# Reshaping an antibody against a DUF1127 protein

The target is a DUF1127 domain-containing protein from Rhodobacterales. Its site is largely helical, mixing leucines with acidic side chains.

Target sequence: MTTHTASADTLGARFETLTANWRTALERRRVYKQTLNELSALSNRELADLGLHRSQLRGIAWQAAYEG

Starting antibody Fv: VH: EVQLVESGGGLVQPGGSLRLSCAASGFTFSRYVMNWVRQAPGKGLEWVGEIRRSGNSVTTHYAESVKGRFTISRDDSKNSLYLQMNSLKTEDTAVYYCARLGWFYLPGIKLHNREQPWGQGTTVTVSS VL: DIVMTQTPLSLSVTPGQPASISCKSSQSLPESYGYNTLNWVLQKPGQSPQRLIYEISNRASGVPDRFSGSGSGTDFTLKISRVEAEDVGVYYCMQISNGTTFGQGTKLEIK

In silico complex, binder last:
Amino acid sequence: MTTHTASADTLGARFETLTANWRTALERRRVYKQTLNELSALSNRELADLGLHRSQLRGIAWQAAYEG
Amino acid sequence: EVQLVESGGGLVQPGGSLRLSCAASGFTFSRYVMNWVRQAPGKGLEWVGEIRRSGNSVTTHYAESVKGRFTISRDDSKNSLYLQMNSLKTEDTAVYYCARLGWFYLPGIKLHNREQPWGQGTTVTVSS
Amino acid sequence: DIVMTQTPLSLSVTPGQPASISCKSSQSLPESYGYNTLNWVLQKPGQSPQRLIYEISNRASGVPDRFSGSGSGTDFTLKISRVEAEDVGVYYCMQISNGTTFGQGTKLEIK
């Protein structure tokens, strides 16, 4: 993914903003993958006990990571 | 097939200590909030406290009546819940239940269980 | 701290007749992660408690359809349309949205 380029006077501030943004994005992607993996590993009985079907798990993991 | 089995109850003198255990099976123990609930003879249900996984550690909450005297712990590798009771009083006399009251935790999500398993209870009598 | 107050505390019912138990919370029960956490629990004589109703109105597995729950805000009700001998025990409302608290219990007996 390409990063934005700015004038030298603002480069330091934009660099700090961009690194904070990609750390947040990486953390959200990590939460997505972890949540999806752990929910997917539950038995059908455990999923039913939580009110879930396997078809919902990607959406739920996305909500947990990105809308949370 | 979900089961919770308490043990460790008995007779103890005031000021004494006792440790209760609860063995869990049939579910992914580490991600559920676990609870202790007690019932004094002839009385209603009283929540004692809860414990959940929090990163590499735990988060606990206690009823005011037991704060500073009771400690809840868990060992997720053994699917076990514990209640350490210190400085016991006669009013702590009760049947103690291990229960999964309804919360499942993952980062970014909290889900509510439909089932609510309870153990059979273990009796603690605090008497001189 | 949310206090749960049940009425009546004791109820004696002729078999086949309806029963109704009220549970009032000291403040509105907040939704927790999109869930309304008002539950009803039954403790039959000599047994451990068991959940009857979750999320105000949903029957737990194996609970007969003569049991129903309703309510909102601070006022909640458990109804039994036709009481049977097996329904004897102590009924508790409980919430788990902000801490965990139980009502005082309502003992149901058969006349």

Numbering runs sequentially along each chain. All structures and outcomes here come from a model, so experiments might tell another story.

## Heavy F27N, P107I and R114L

Heavy Phe27 grazes target Glu46, heavy Pro107 contacts target Gln34 and Thr35, and heavy Arg114 hydrogen-bonds to target Asp49. What happens with F27N, P107I and R114L?

Predicted binding is far weaker than the start's. No reliable pose emerges, so the contacts cannot say why.

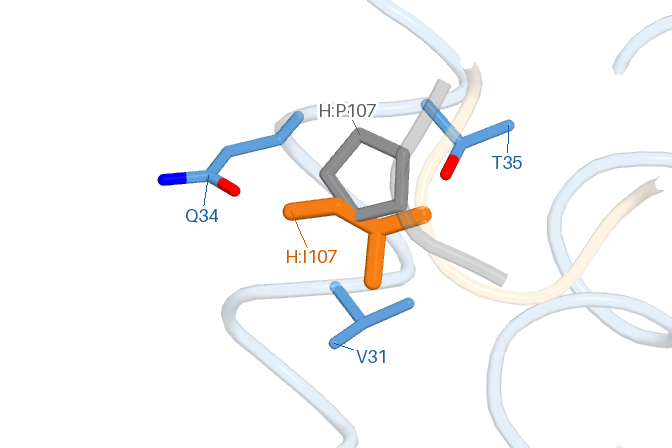
Heavy P107I (old side chain gray, new orange) beside target Val31, Gln34 and Thr35 (blue). The close-ups each come from a single predicted structure, whose polar contacts are dashed; a bond that most other predictions lack is treated as absent in the text.

## Heavy F27L and N113E

Heavy Asn113 hydrogen-bonds to target Asp49. How does N113E fare, together with heavy F27L near target Glu46?

The mutant underperforms badly in silico, with no trustworthy placement. Repulsion between the new glutamate and target Asp49 may contribute.

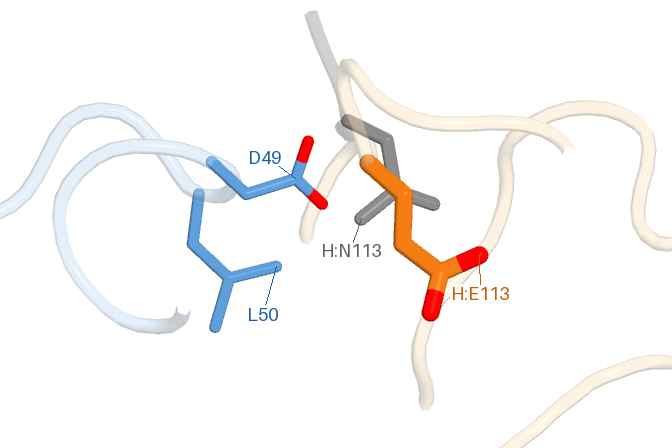
Heavy N113E beside target Asp49 and Leu50.

## Heavy F27L, F104P and L111D

Heavy Phe104 rests against target Leu39, Leu42 and Leu50, and heavy Leu111 also meets that last leucine. What if F104P and L111D accompany F27L?

This mutant is predicted to bind far worse. Its pose is uncertain, but proline and aspartate probably suit an oily patch poorly.

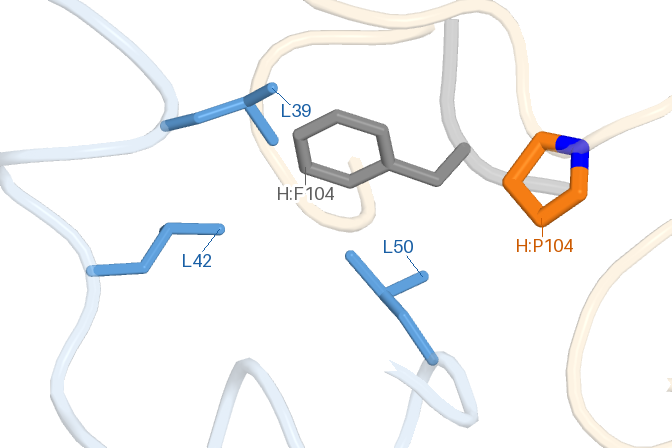
Heavy F104P beside target Leu39, Leu42 and Leu50.

## Heavy G108Y and N113T

Heavy Gly108 brushes target Ala64, while heavy Asn113 bonds to target Asp49. What do G108Y and N113T do?

Predicted binding is improved, making this the running best. In a shifted pose, heavy Tyr108 leans on target Val31, heavy Thr113 meets target Leu50, and the loop forms backbone hydrogen bonds with target Glu16 and Leu18. The broader footprint may explain the gain.

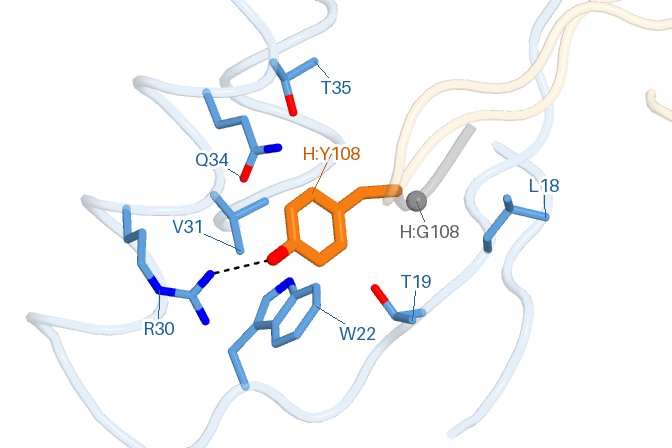
Heavy G108Y near target Leu18, Val31 and Gln34, with the old binder overlaid on the new pose.

## Light Y33W and Y35F

Both light tyrosines now touch target Arg14, and light Tyr33 also reaches target Ala6 and Ser7. Do Y33W and Y35F matter?

Predicted binding is essentially unchanged, so the running best stays. Light Trp33 contacts target Thr5 and Glu16, while light Phe35 keeps target Arg14, apparently an even trade.

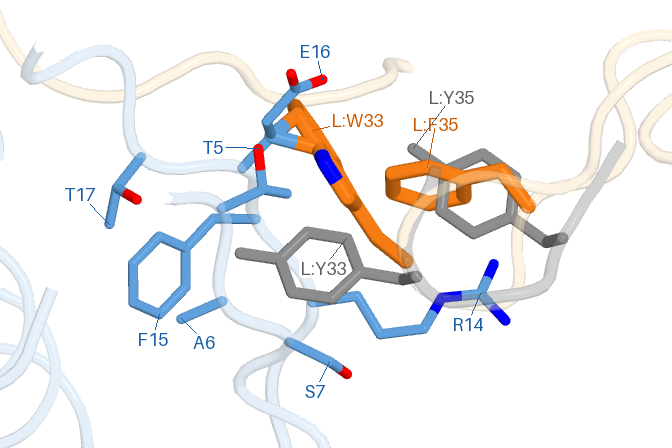
Light Y33W and Y35F near target Thr5, Arg14 and Glu16.

## Light S32T and E55R

Light Ser32 has no stable partner, whereas light Glu55 forms a salt bridge with target Arg14. Where do S32T and E55R lead?

Predicted binding is reduced. The bridge disappears, the pose moves, and the backbone bonds to target Glu16 and Leu18 go. Reversing the charge is the likely cause.

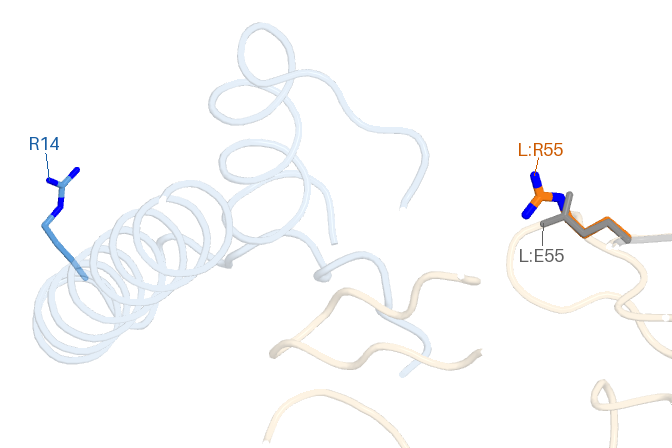
Light E55R with target Arg14.

## Heavy F104L, Y108G and K110V

Heavy Phe104 covers target Leu42 and Leu50, heavy Tyr108 touches target Val31, and heavy Lys110 lies along target Glu16 and Leu18. What follows from F104L, Y108G and K110V?

Predicted binding stays about level, and the changes are dropped. Heavy Leu104 only skims target Leu50, but the backbone bonds at heavy 108 and 110 persist, and new contacts elsewhere may compensate.

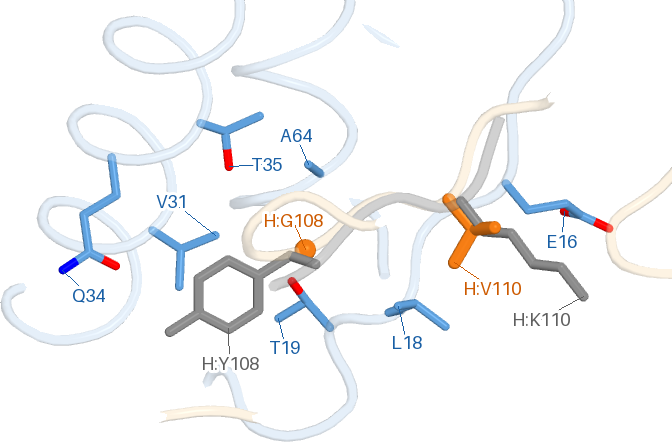
Heavy Y108G and K110V near target Glu16, Leu18 and Val31.

## Heavy T28P and E115S, light P30E

Heavy Thr28 hydrogen-bonds to target Glu46. Heavy Glu115 pairs with target Arg45 and sits against target Asp49, while light Pro30 lacks a steady contact. How do T28P, E115S and P30E compare?

The mutant outperforms the running best in silico and replaces it. Heavy Pro28 rests on target Glu46, and heavy Ser115 hydrogen-bonds to target Asp49. Relieving repulsion between two acids plausibly outweighs the lost salt bridge, though no change is isolated.

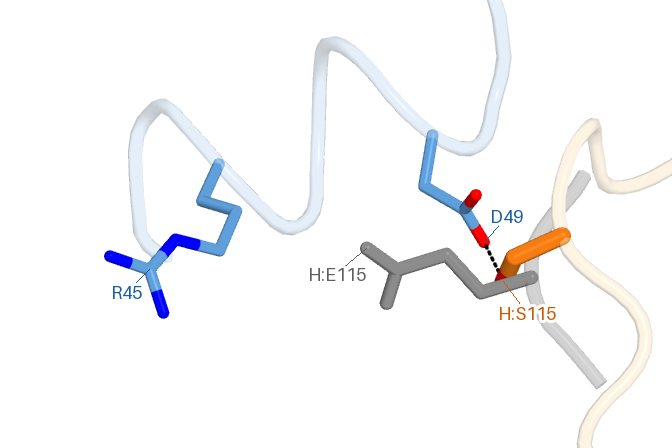
Heavy E115S beside target Arg45 and Asp49.

## Heavy W103H and H112Q

Heavy Trp103 makes no lasting target contact, and heavy His112 grazes target Asp49 and Leu50. What should we expect from W103H and H112Q?

Predicted binding is much weaker. Neither position gains contacts, but the pose shifts. Perhaps tryptophan supports the loop's shape, though the contacts do not establish this.

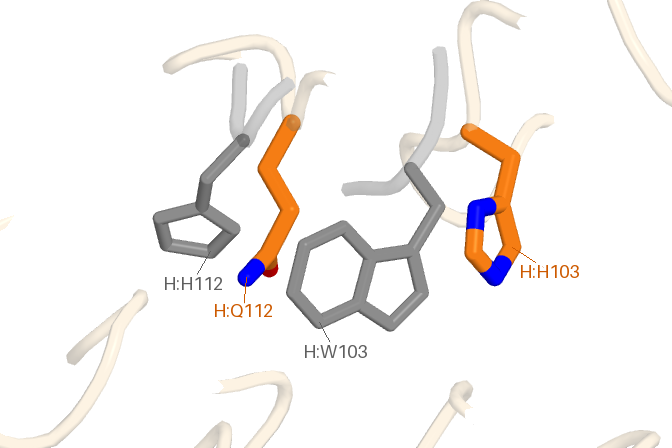
Heavy H112Q and W103H, with no target residue close enough to draw.

## Heavy F104I and I109Q

Heavy Phe104 spans target Leu42 and Leu50, and heavy Ile109 touches target Ala64. What comes of F104I and I109Q?

The mutant is far less likely to bind, by the model. Heavy Ile104 retains only target Leu50, and heavy Gln109 hydrogen-bonds to target Thr35. That bond probably cannot repay the lost hydrophobic packing.

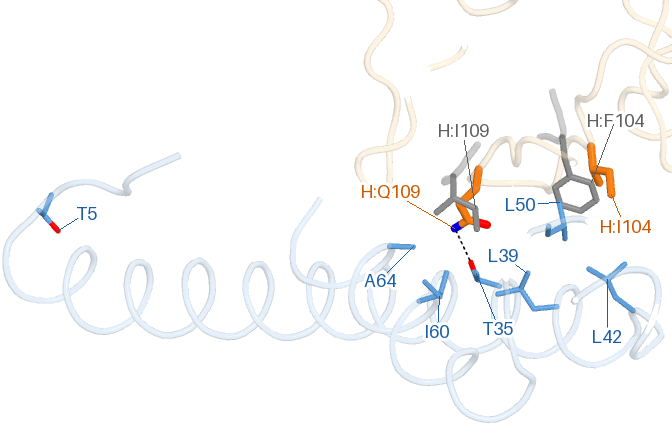
Heavy I109Q and F104I near target Thr35, Leu42, Leu50 and Ala64.

## Heavy H112Q, light N58K

Heavy His112 skims target Asp49 and Leu50, and light Asn58 has no regular partner. How about H112Q with N58K?

This pair underperforms in silico. The contacts remain much the same and offer no explanation.

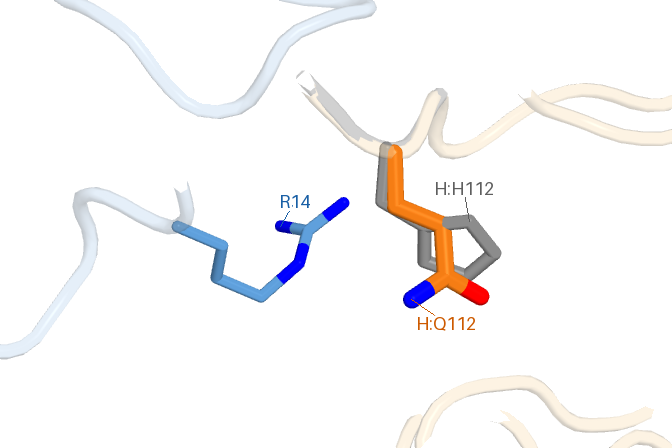
Heavy H112Q near target Arg14, with the old binder overlaid on the new pose.

## Heavy P107K and H112Q, light S97N

Heavy Pro107 now only brushes target Gln34 and Glu38, heavy His112 remains peripheral, and light Ser97 lacks a steady contact. What do P107K, H112Q and S97N bring?

Predicted binding is stronger, and all three carry forward. Heavy Lys107 lies against target Gln34 and makes a backbone hydrogen bond to target Glu38, while heavy Tyr108 also reaches that glutamine. A closer fit along this helix may be responsible.

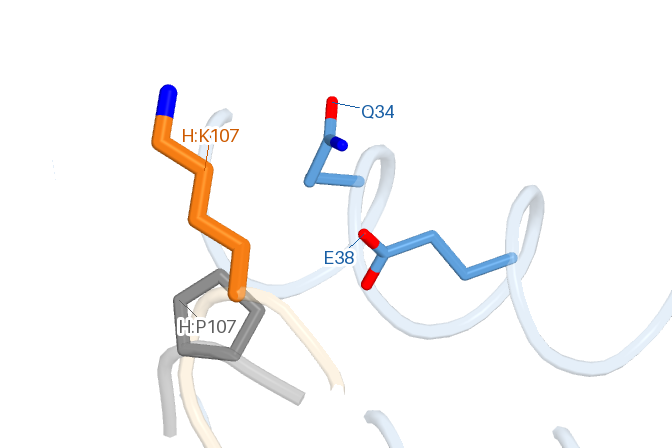
Heavy P107K beside target Gln34 and Glu38.

## Heavy L106R and L111V

Heavy Leu106 nestles against target Glu38 and Leu39, and heavy Leu111 now grazes target Leu50 and Leu52. Which way do L106R and L111V move things?

Predicted binding is sharply reduced. Heavy Arg106 forms a salt bridge with target Glu38, and heavy Val111 meets target Phe15 and Leu50. However, the arginine leaves target Leu39 and heavy Lys107 loses its contacts, which may cost more.

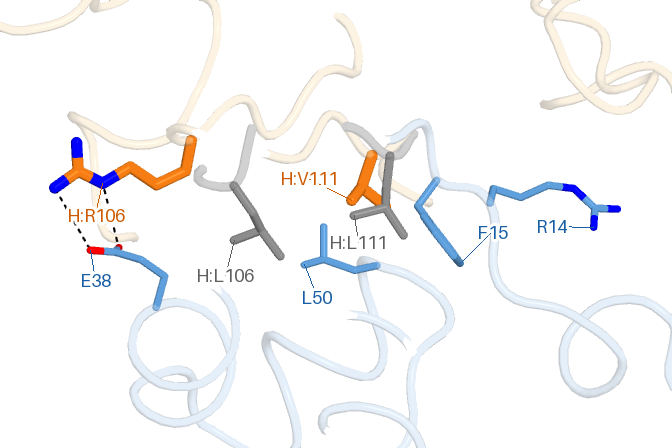
Heavy L111V and L106R near target Phe15, Glu38 and Leu50, with the old binder overlaid on the new pose.

## Heavy Y108H, R114Q and S115P

Heavy Tyr108 covers target Val31 and Gln34, while heavy Arg114 and Ser115 hydrogen-bond to target Asp49. What results from Y108H, R114Q and S115P?

The mutant is predicted to bind much worse. Heavy His108 stays engaged, but both other positions lose their bonds to target Asp49. Proline has no backbone NH to donate, which may be part of the reason.

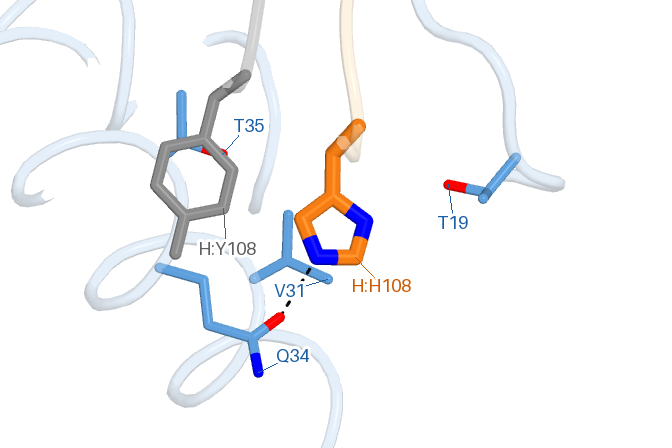
Heavy Y108H near target Val31 and Gln34, with the old binder overlaid on the new pose.

## Heavy L106M and R114Y

Heavy Leu106 touches target Glu38 and Leu39, and heavy Arg114 meets target Asp49 and Gly51. How do L106M and R114Y fare?

Predicted binding is weaker. Those contacts survive, with heavy Met106 adding target Thr35 and heavy Tyr114 adding target Arg14, so the decline goes unexplained.

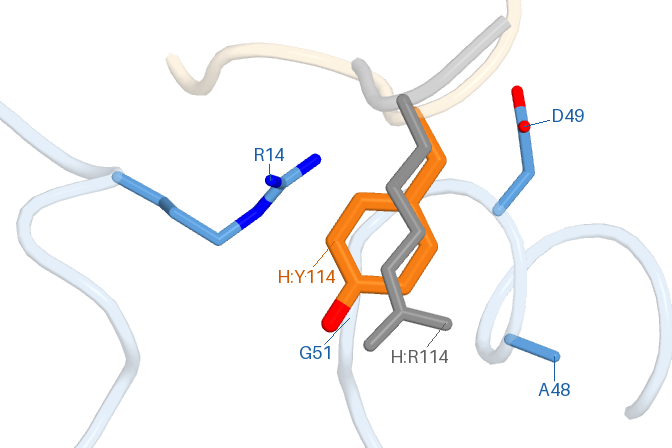
Heavy R114Y near target Arg14, Asp49 and Gly51, with the old binder overlaid on the new pose.

## Heavy L106V and S115Q

With heavy Leu106 on target Glu38 and Leu39, and heavy Ser115 bonded to target Asp49, what do L106V and S115Q do?

The mutant underperforms greatly in silico. Heavy Val106 keeps the same neighbors, while heavy Gln115 keeps the backbone bond but lacks serine's side-chain bond. That loss, or valine's shorter reach, could be responsible.

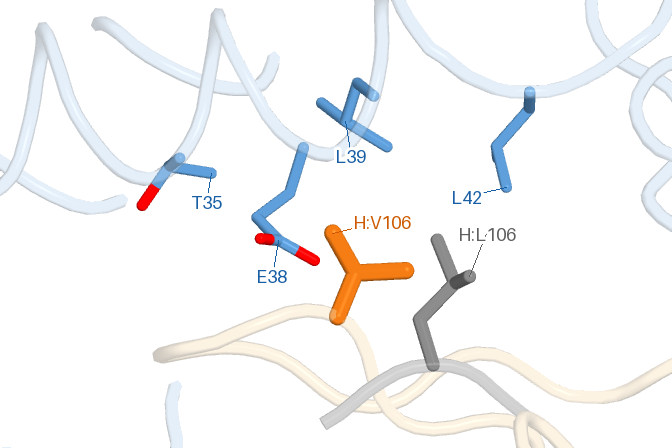
Heavy L106V beside target Thr35, Glu38, Leu39 and Leu42.

## Heavy N56G, K107P and Y108G

Heavy Asn56 has no steady partner, while heavy Lys107 and Tyr108 together contact target Val31, Gln34 and Glu38. What happens under N56G, K107P and Y108G?

Binding is less likely, by the model. The pose shifts and heavy Pro107 and Gly108 make only glancing contact, suggesting a looser hold on the helix.

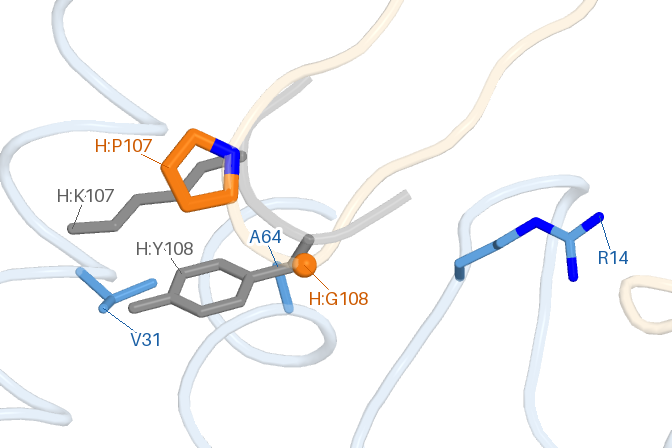
Heavy Y108G and K107P near target Val31 and Ala64, with the old binder overlaid on the new pose.

## Heavy Q112L and R114Y

Heavy Gln112 brushes target Asp49 and Leu50, and heavy Arg114 contacts target Asp49 and Gly51. What about Q112L with R114Y?

Predicted binding is about unchanged, and the running best stands. Heavy Leu112 makes a backbone bond to target Arg14, and heavy Tyr114 preserves the one to target Asp49, which may be why the pair is tolerated.

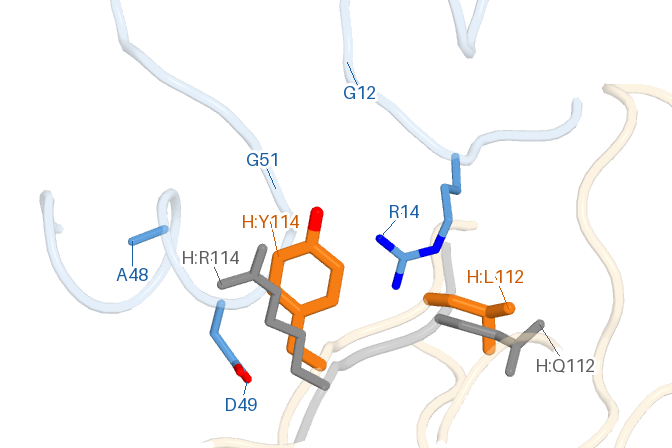
Heavy R114Y and Q112L near target Arg14, Asp49 and Gly51, with the old binder overlaid on the new pose.

## The final design

The overall best carries heavy T28P, P107K, G108Y, H112Q, N113T and E115S, plus light P30E and S97N. It is predicted to bind far better than the start, with a confidently modelled interface.

Final sequence: VH: EVQLVESGGGLVQPGGSLRLSCAASGFPFSRYVMNWVRQAPGKGLEWVGEIRRSGNSVTTHYAESVKGRFTISRDDSKNSLYLQMNSLKTEDTAVYYCARLGWFYLKYIKLQTRSQPWGQGTTVTVSS VL: DIVMTQTPLSLSVTPGQPASISCKSSQSLEESYGYNTLNWVLQKPGQSPQRLIYEISNRASGVPDRFSGSGSGTDFTLKISRVEAEDVGVYYCMQINNGTTFGQGTKLEIK

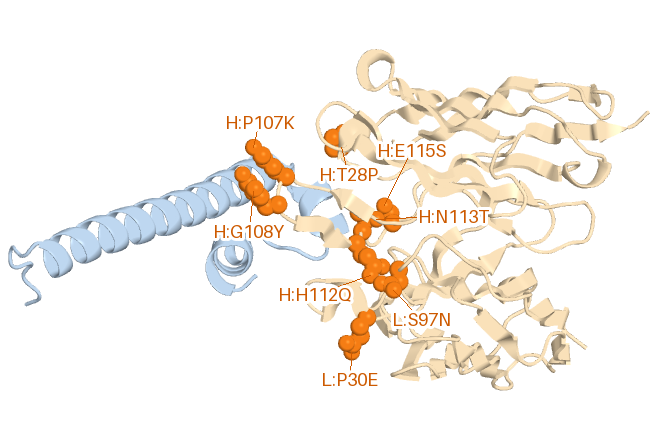
The final complex, with the target pale blue, the binder pale orange and changed side chains as orange spheres.

## What this target wants

The predictions favor an interface carried by the third heavy-chain loop. Its hydrophobic core puts heavy Phe104 on target Leu42 and Leu50, heavy Leu106 on target Leu39, and heavy Ile109 on target Ala64. Alongside, the long heavy Lys107 and aromatic heavy Tyr108 cover the helix around target Gln34.

They also favor positive charges and hydrogen-bond donors facing the acids. Heavy Arg31 pairs with target Glu38, while target Asp49 is held by heavy Arg100, the backbone of heavy Arg114 and the small, polar heavy Ser115.

The modelled results argue against acids beside target Asp49, charged or polar replacements in the hydrophobic core, proline at heavy 104 or 115, and arginine at light 55. Heavy Trp103 may be worth keeping despite its lack of steady target contact. Because every mutant combines changes, these single-position preferences remain inferences.